# Designing a minibinder against a DUF1858 domain-containing protein

The target is a DUF1858 domain-containing protein from a Nitrospirota bacterium.

Target sequence: MLYNMPVPDGINADTKVSTLFREYPETIDYLLSLGLCECKDTIVMALKEVAKEKGMDLDKLLREVKSRVR

Starting binder sequence: SIEEEIERLYRQIRPFPKARRIFERFLKRFMNIVKDKDPKRQKRRFEKLKKEFQKAIKKIKDKKAKKILLQMLAVMVNYIEELQNQ

The two are predicted to dock like this:
Amino acid sequence: MLYNMPVPDGINADTKVSTLFREYPETIDYLLSLGLCECKDTIVMALKEVAKEKGMDLDKLLREVKSRVR
Amino acid sequence: SIEEEIERLYRQIRPFPKARRIFERFLKRFMNIVKDKDPKRQKRRFEKLKKEFQKAIKKIKDKKAKKILLQMLAVMVNYIEELQNQ
């Protein structure tokens, strides 16, 4: 049996929060927990921009988001 | 299609009367903005709608209803981006 369970290939540093909310609603609770600020237009940000804005490790952010899709 | 996605979300929001009214009100405004042929005016009108919709979503306490409205907002954002890139 294949050992590599598919991870969504469409989730990467360039993926926008709006795309995640729309296509992967399982990620909403996690993304909201990061304190997505209304004063910044976070819903249109890509994940790399979210990581920079929140001072987060991008690779960790990607792993956390991808883990919620499973 | 966007219509199918919006219809699916509408069916999910139905048990939440306050959130359903917000959904319906902002959908009506959104459909009018989509028809605007002037791209700059369309963008300005959508930015105003987006801010107001986010404020209305903030007032919703039920987590399920809030998530459905956030999904609706995301659909709108993505669709306007597609229209602006044509």
């Amino acid at each position: 049996m294949l050992y590599n369970m598919p991870v969504p290939d469409g989730i990467n540093a360039d993926t926008k929060v709006s795309t995640l909310f729309r296509e992967y609603p399982e990620t909403i609770d996690y993304l909201l927990s990061l304190g997505l600020c209304e004063c910044k237009d976070t819903i249109v940000m890509a994940l790399k921009e979210v990581a920079k804005e929140k001072g987060m490790d991008l690779d960790k952010l990607l792993r956390e988001v991808k883990s919620r899709v499973r | 299609s966007i219509e199918e996605e919006i219809e699916r979300l509408y069916r999910q929001i139905r048990p939440f009367p306050k959130a359903r009214r917000i959904f319906e009100r902002f959908l009506k405004r959104f459909m009018n903005i989509v028809k605007d042929k002037d791209p700059k005016r369309q963008k300005r009108r959508f930015e105003k709608l987006k801010k107001e919709f986010q404020k209305a979503i903030k007032k919703i306490k039920d987590k399920k209803a809030k998530k459905i409205l956030l999904q609706m907002l995301a659909v709108m954002v993505n669709y306007i981006e597609e229209l602006q890139n044509q």

All structures and binding outcomes here are computational predictions, and none has been measured.

## Trial 1: Asn78 to His

Our calculations indicate that changing the binder's Asn78 to His is neutral toward complex formation. In the binder's fourth helix, Asn78 hydrogen-bonds to target Ser18, whereas His rests against target Arg22, perhaps an even trade. The starting design remains the template, the best design so far on which each trial builds.

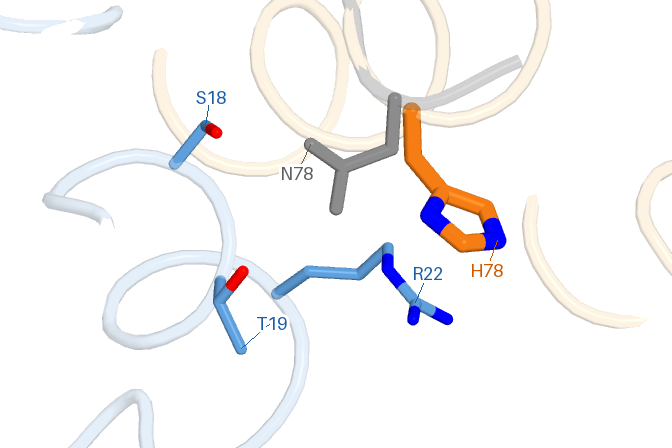
Asn78 to His near target Ser18, Thr19 and Arg22, with the old side chain gray, the new one orange and target residues blue. Only one of the repeated predictions is pictured each time, with dashes for its possible hydrogen bonds; the text goes by what most predictions agree on, which may be fewer bonds.

## Trial 2: Ala74 to Asp

Ala74 to Asp appears to impair binding in the model. One helical turn from position 78, Ala74 sits against target Ser18 and Arg22. The variant cannot be placed reliably on the target, possibly because this spot is too snug for a larger, charged group. Ala stays.

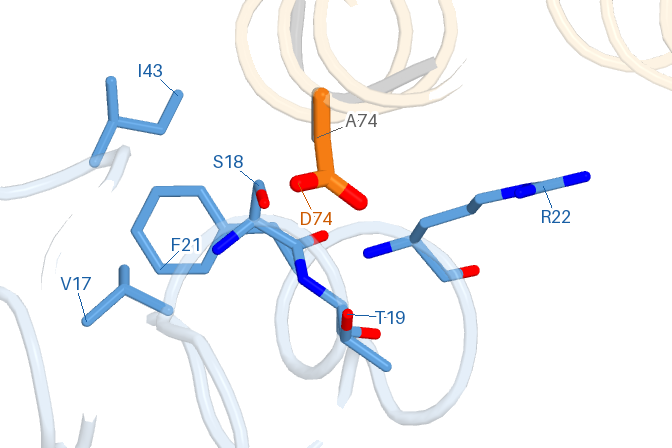
Ala74 to Asp, overlaid on the template's pose near target Ser18, Phe21 and Arg22.

## Trial 3: Gln71 to Trp, Ala74 to Phe, Asn78 to His

With Gln71 to Trp, Ala74 to Phe and Asn78 to His, the prediction is weaker binding. No dependable complex emerges. His78 was tolerated alone, so suspicion falls on the bulky rings, which may crowd target Pro25, where Gln71 rested, or the surface beneath Ala74. The template is unchanged.

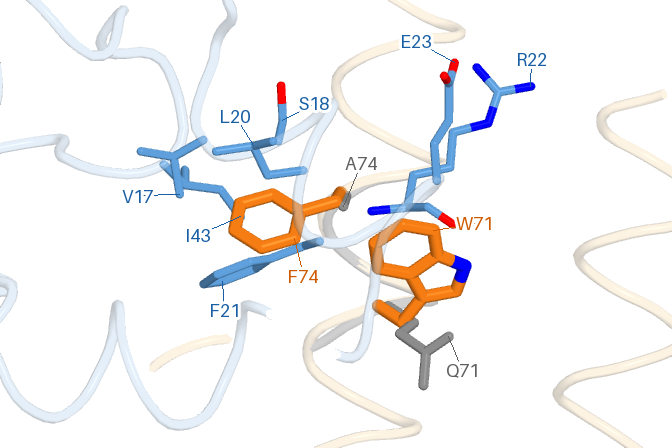
Ala74 to Phe and Gln71 to Trp, overlaid on the template's pose near target Ser18, Phe21 and Arg22.

## Trial 4: Ile13 to Val, Lys50 to Arg, Asn78 to Gln

Combining Ile13 to Val, Lys50 to Arg and Asn78 to Gln is likely a wash for predicted binding. Position 13 has no lasting target contact. In the third helix, Arg50 keeps Lys's salt bridge to target Asp41 and also reaches Val44. Gln78 hydrogen-bonds to target Ser18, Thr19 and Arg22, but binder Glu81 loses its salt bridge to target Lys16. Gains and losses may cancel, and nothing is carried forward.

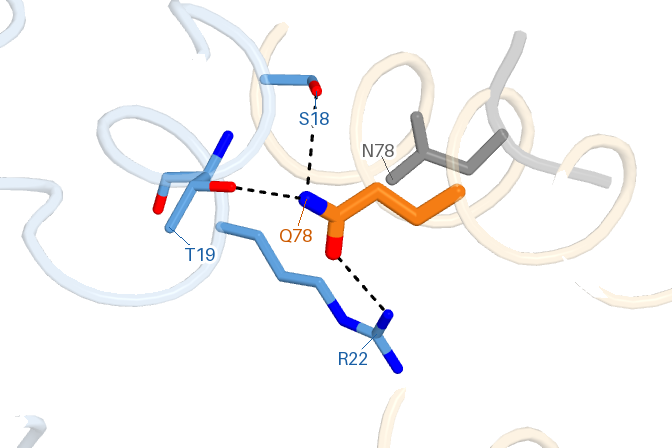
Asn78 to Gln beside target Ser18, Thr19 and Arg22.

## Trial 5: Gln71 to Asp, Asn78 to Gln, Glu82 to Asp

Our calculations indicate that Gln71 to Asp, Asn78 to Gln and Glu82 to Asp together disfavor complex formation. The binder's placement becomes uncertain. Gln78 was tolerated earlier and Glu82 only grazed target Arg22, so a plausible culprit is the short, charged Asp71 facing nonpolar target Pro25. The template stands.

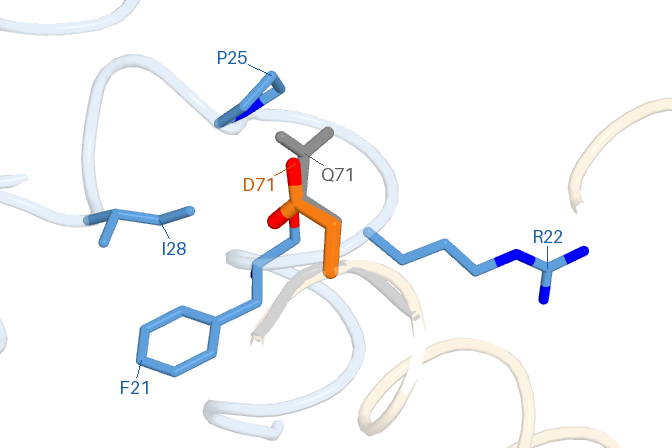
Gln71 to Asp, overlaid on the template's pose near target Phe21, Arg22, Pro25 and Ile28.

## Trial 6: Gln71 to Asn

Gln71 to Asn appears to impair modelled binding. Asn keeps the amide but is one methylene shorter, and the variant has no reliable bound arrangement. This suggests that Gln's reach toward target Pro25 matters, so Gln stays.

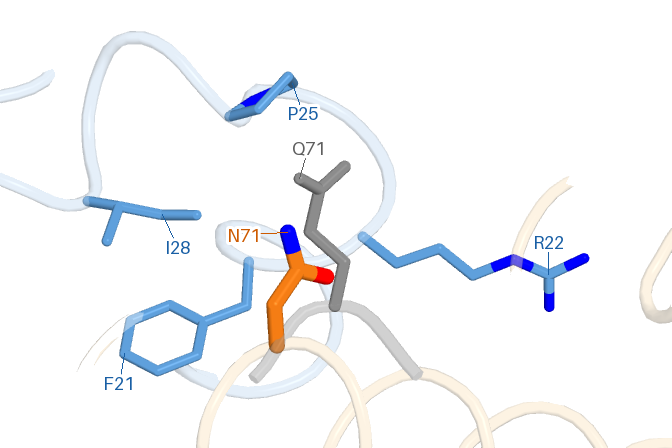
Gln71 to Asn near target Phe21, Arg22, Pro25 and Ile28.

## Trial 7: Asn78 to Asp

The Asn78 to Asp variant is expected to bind the target better. Asp preserves the hydrogen bond to target Ser18 and adds salt bridges to Lys16 and Arg22. Elsewhere, binder Gln71 gains a hydrogen bond to the target's Phe21 backbone, while Val77 leaves target Ser18. Asn and Asp are nearly the same shape, so the benefit probably comes from negative charge between basic neighbors. This becomes the template.

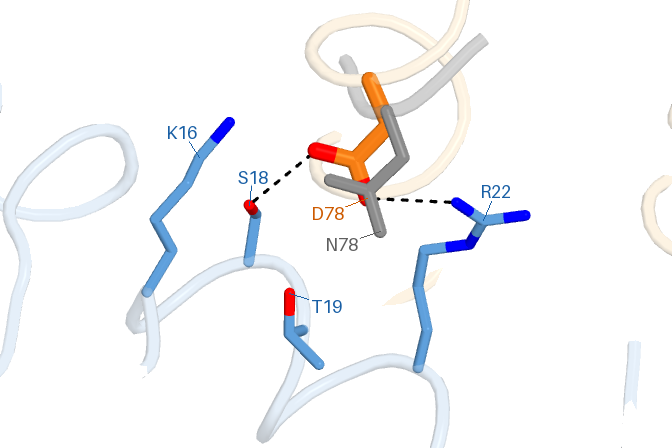
Asn78 to Asp among target Lys16, Ser18, Thr19 and Arg22.

## Trial 8: Lys63 to Arg, Ala74 to Gly, Glu81 to Asp

Making Lys63 to Arg, Ala74 to Gly and Glu81 to Asp together is likely an improvement in predicted binding. Arg63 forms a salt bridge with target Asp29 that Lys did not sustain, and Asp81 keeps the one with Lys16. Gly74 only brushes target Ser18, Phe21 and Arg22, where Ala lay firmly.

Removing that methyl may let the helix settle: binder Leu70 now meets target Ile28, Val77 returns to Ser18, and Gln71 swaps its backbone hydrogen bond for contact with Pro25. The credit cannot be divided, and all three substitutions enter the template.

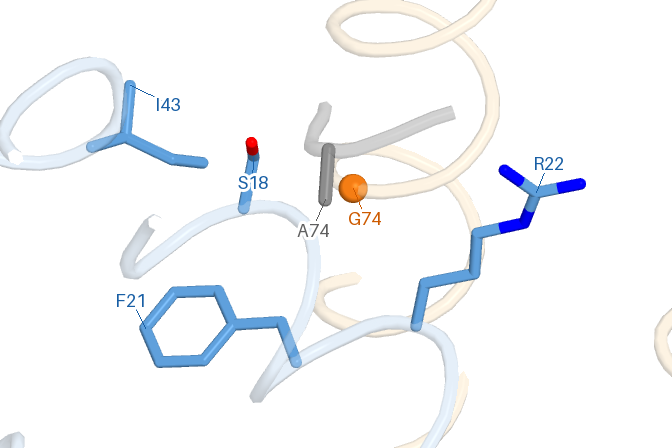
Ala74 to Gly facing target Ser18, Phe21, Arg22 and Ile43.

## Trial 9: Glu4 to Arg, Gln54 to Ser

Our calculations indicate that Glu4 to Arg with Gln54 to Ser disfavors complex formation. Neither residue at position 4 holds a target contact, and shortening Gln54, in the third helix, removes only a glancing touch with target Ile43. These contacts hardly explain the decline. Both substitutions are dropped.

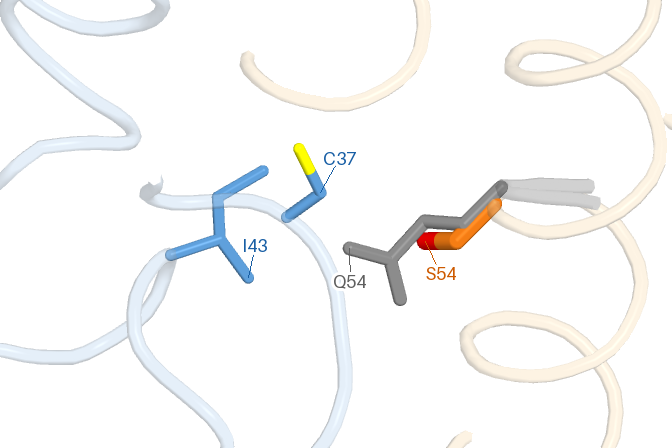
Gln54 to Ser near target Cys37 and Ile43.

## Trial 10: Gln54 to Asp

Gln54 to Asp appears to impair predicted binding severely. Light contact with target Ile43 gives way to light contact with Cys37. Both shorter replacements lose Ile43, and Asp may also be repelled by the acidic Glu38 and Asp41 in this stretch of the target. Gln stays.

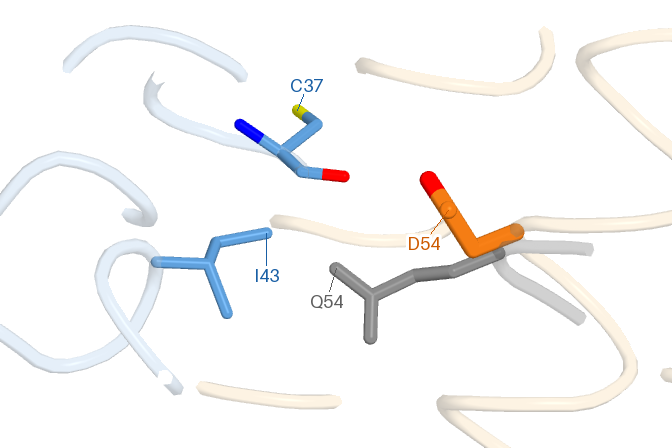
Gln54 to Asp near target Cys37 and Ile43.

## Trial 11: Gly74 to Asp

The Gly74 to Asp variant is predicted to bind far worse. As in trial 2, Asp here leaves no trustworthy complex. Although it could in principle pair with target Arg22, there is probably too little room against Ser18 and Phe21. Gly stays.

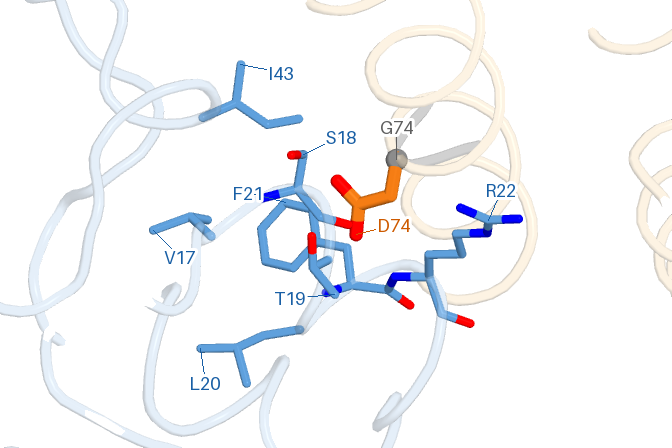
Gly74 to Asp, overlaid on the template's pose near target Ser18, Phe21 and Arg22.

## Trial 12: Ile6 to Leu, Arg11 to Asn, Lys50 to Arg

The combination of Ile6 to Leu, Arg11 to Asn and Lys50 to Arg is likely a wash, by our calculations. Positions 6 and 11 make no persistent target contact. Arg50 retains the salt bridge to target Asp41 and adds contact with Ile43 and Val44, while binder Gln54 hydrogen-bonds to the target's Lys40 backbone. The added contacts bring no net benefit, and the template stands.

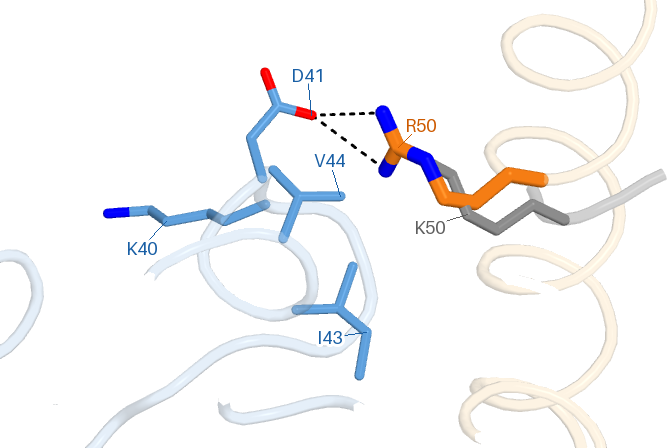
Lys50 to Arg beside target Lys40, Asp41, Ile43 and Val44.

## Trial 13: Arg63 to Lys, Gln71 to Ala

Our calculations indicate that Arg63 to Lys with Gln71 to Ala strongly disfavors complex formation. Lys63 loses the salt bridge to target Asp29, and Ala71 gives up Pro25, merely skimming Phe21 and Arg22. Either loss could be responsible, and the second fits the earlier results with shorter residues at 71. Neither substitution is kept.

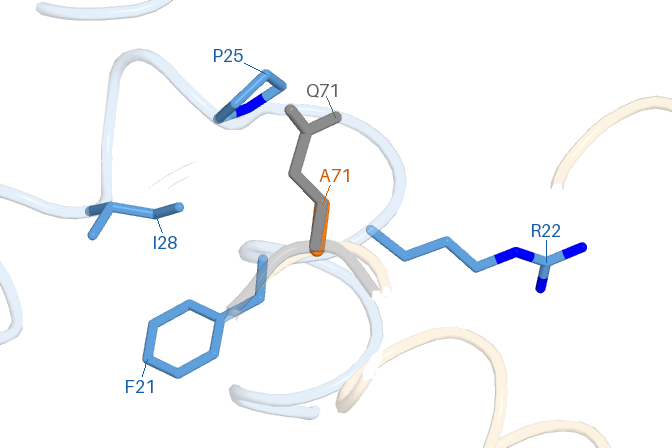
Gln71 to Ala near target Phe21, Arg22, Pro25 and Ile28.

## Trial 14: Glu5 to Asp, Val77 to Gln, Asp81 to Glu

Together, Glu5 to Asp, Val77 to Gln and Asp81 to Glu appear to impair computed binding greatly. In the first helix, the shorter Asp5 loses the salt bridge to target Arg22. Gln77 keeps Val's contacts with target Ser18 and Ile43 and adds Val44, but brings a polar amide to a partly greasy surface. Glu81 still pairs with target Lys16, making the other substitutions likelier causes. The template is retained.

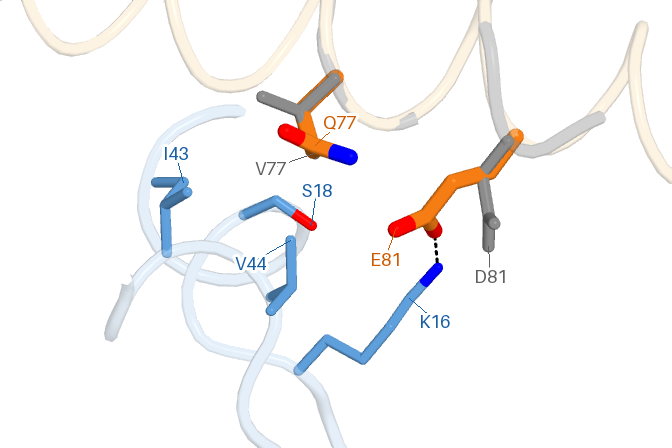
Val77 to Gln and Asp81 to Glu near target Lys16, Ser18, Ile43 and Val44.

## Trial 15: Asp78 to Gln

For Asp78 to Gln, the model predicts weaker binding. Gln hydrogen-bonds to target Thr19 and Arg22 but cannot reproduce Asp's salt bridges to Lys16 and Arg22. Binder Asp81 also loses its pairing with target Lys16. This supports charge as the advantage at 78, and Asp stays.

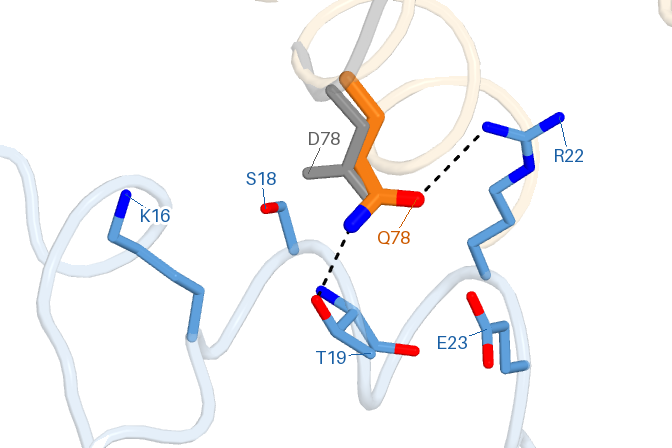
Asp78 to Gln among target Lys16, Ser18, Thr19 and Arg22.

## Trial 16: Met31 to Arg, Lys50 to Arg

Met31 to Arg with Lys50 to Arg is likely a large improvement in predicted binding. Arg50 keeps the salt bridge to target Asp41, lies against Ile43 and Val44, and hydrogen-bonds to the Lys40 backbone, plausibly helped by its broad guanidinium group. Position 31, in the second helix, has no stable target contact before or after. Because Arg50 also appeared in neutral trials 4 and 12, it cannot take sole credit, and Arg31 may help indirectly. Both are kept.

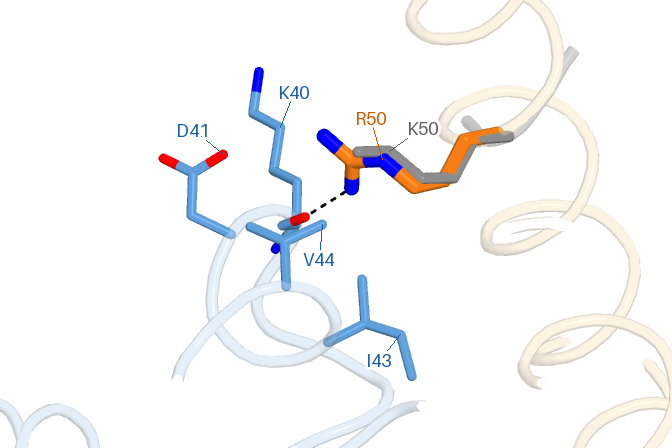
Lys50 to Arg alongside target Lys40, Asp41, Ile43 and Val44.

## The final design

The design from trial 16 is the best overall, with a confidently modelled interface and far better predicted binding than the start. It carries Arg31, Arg50, Arg63, Gly74, Asp78 and Asp81.

Final binder sequence: SIEEEIERLYRQIRPFPKARRIFERFLKRFRNIVKDKDPKRQKRRFEKLRKEFQKAIKKIKDRKAKKILLQMLGVMVDYIDELQNQ

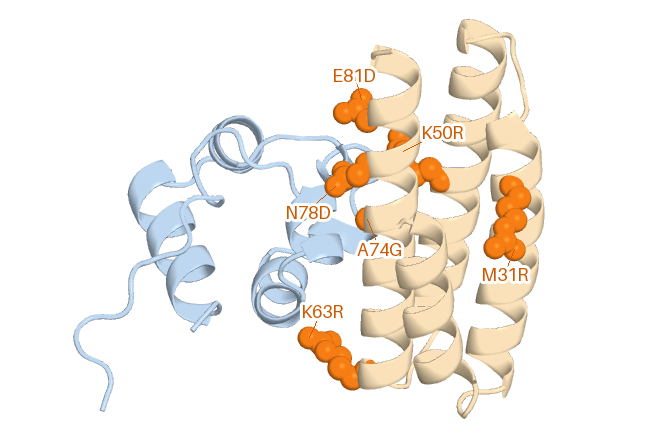
The final complex, with the target pale blue, the binder pale orange and side chains that differ from the start as orange spheres.

## What this target wants

The predictions favor an interface carried by the binder's fourth helix. Its nonpolar Leu70 covers target Phe21, Ile28 and Leu32, while Leu73 meets Ile43, Val75 meets Arg22 and Val77 meets Ser18. Binder position 71 does best with Gln, which reaches target Pro25, and position 74 with a tiny residue, Gly or Ala.

Around this center, the predictions favor complementary charges. Binder Asp78 has the clearest support, facing target Lys16, Ser18, Thr19 and Arg22. An acid at binder position 81 also pairs with target Lys16, and Glu5 reaches Arg22. Binder Arg63 and Lys67 answer target Asp29, and Arg50 answers Asp41, although the Arg substitutions, including Arg31, were favored only in combinations.

The predictions argue against Asp at binder positions 54 and 74, shortening Gln71, and removing the charge at 78. Evidence from combined substitutions also cautions against bulky rings at 71 and 74, a shorter acid at 5, and a polar residue at 77.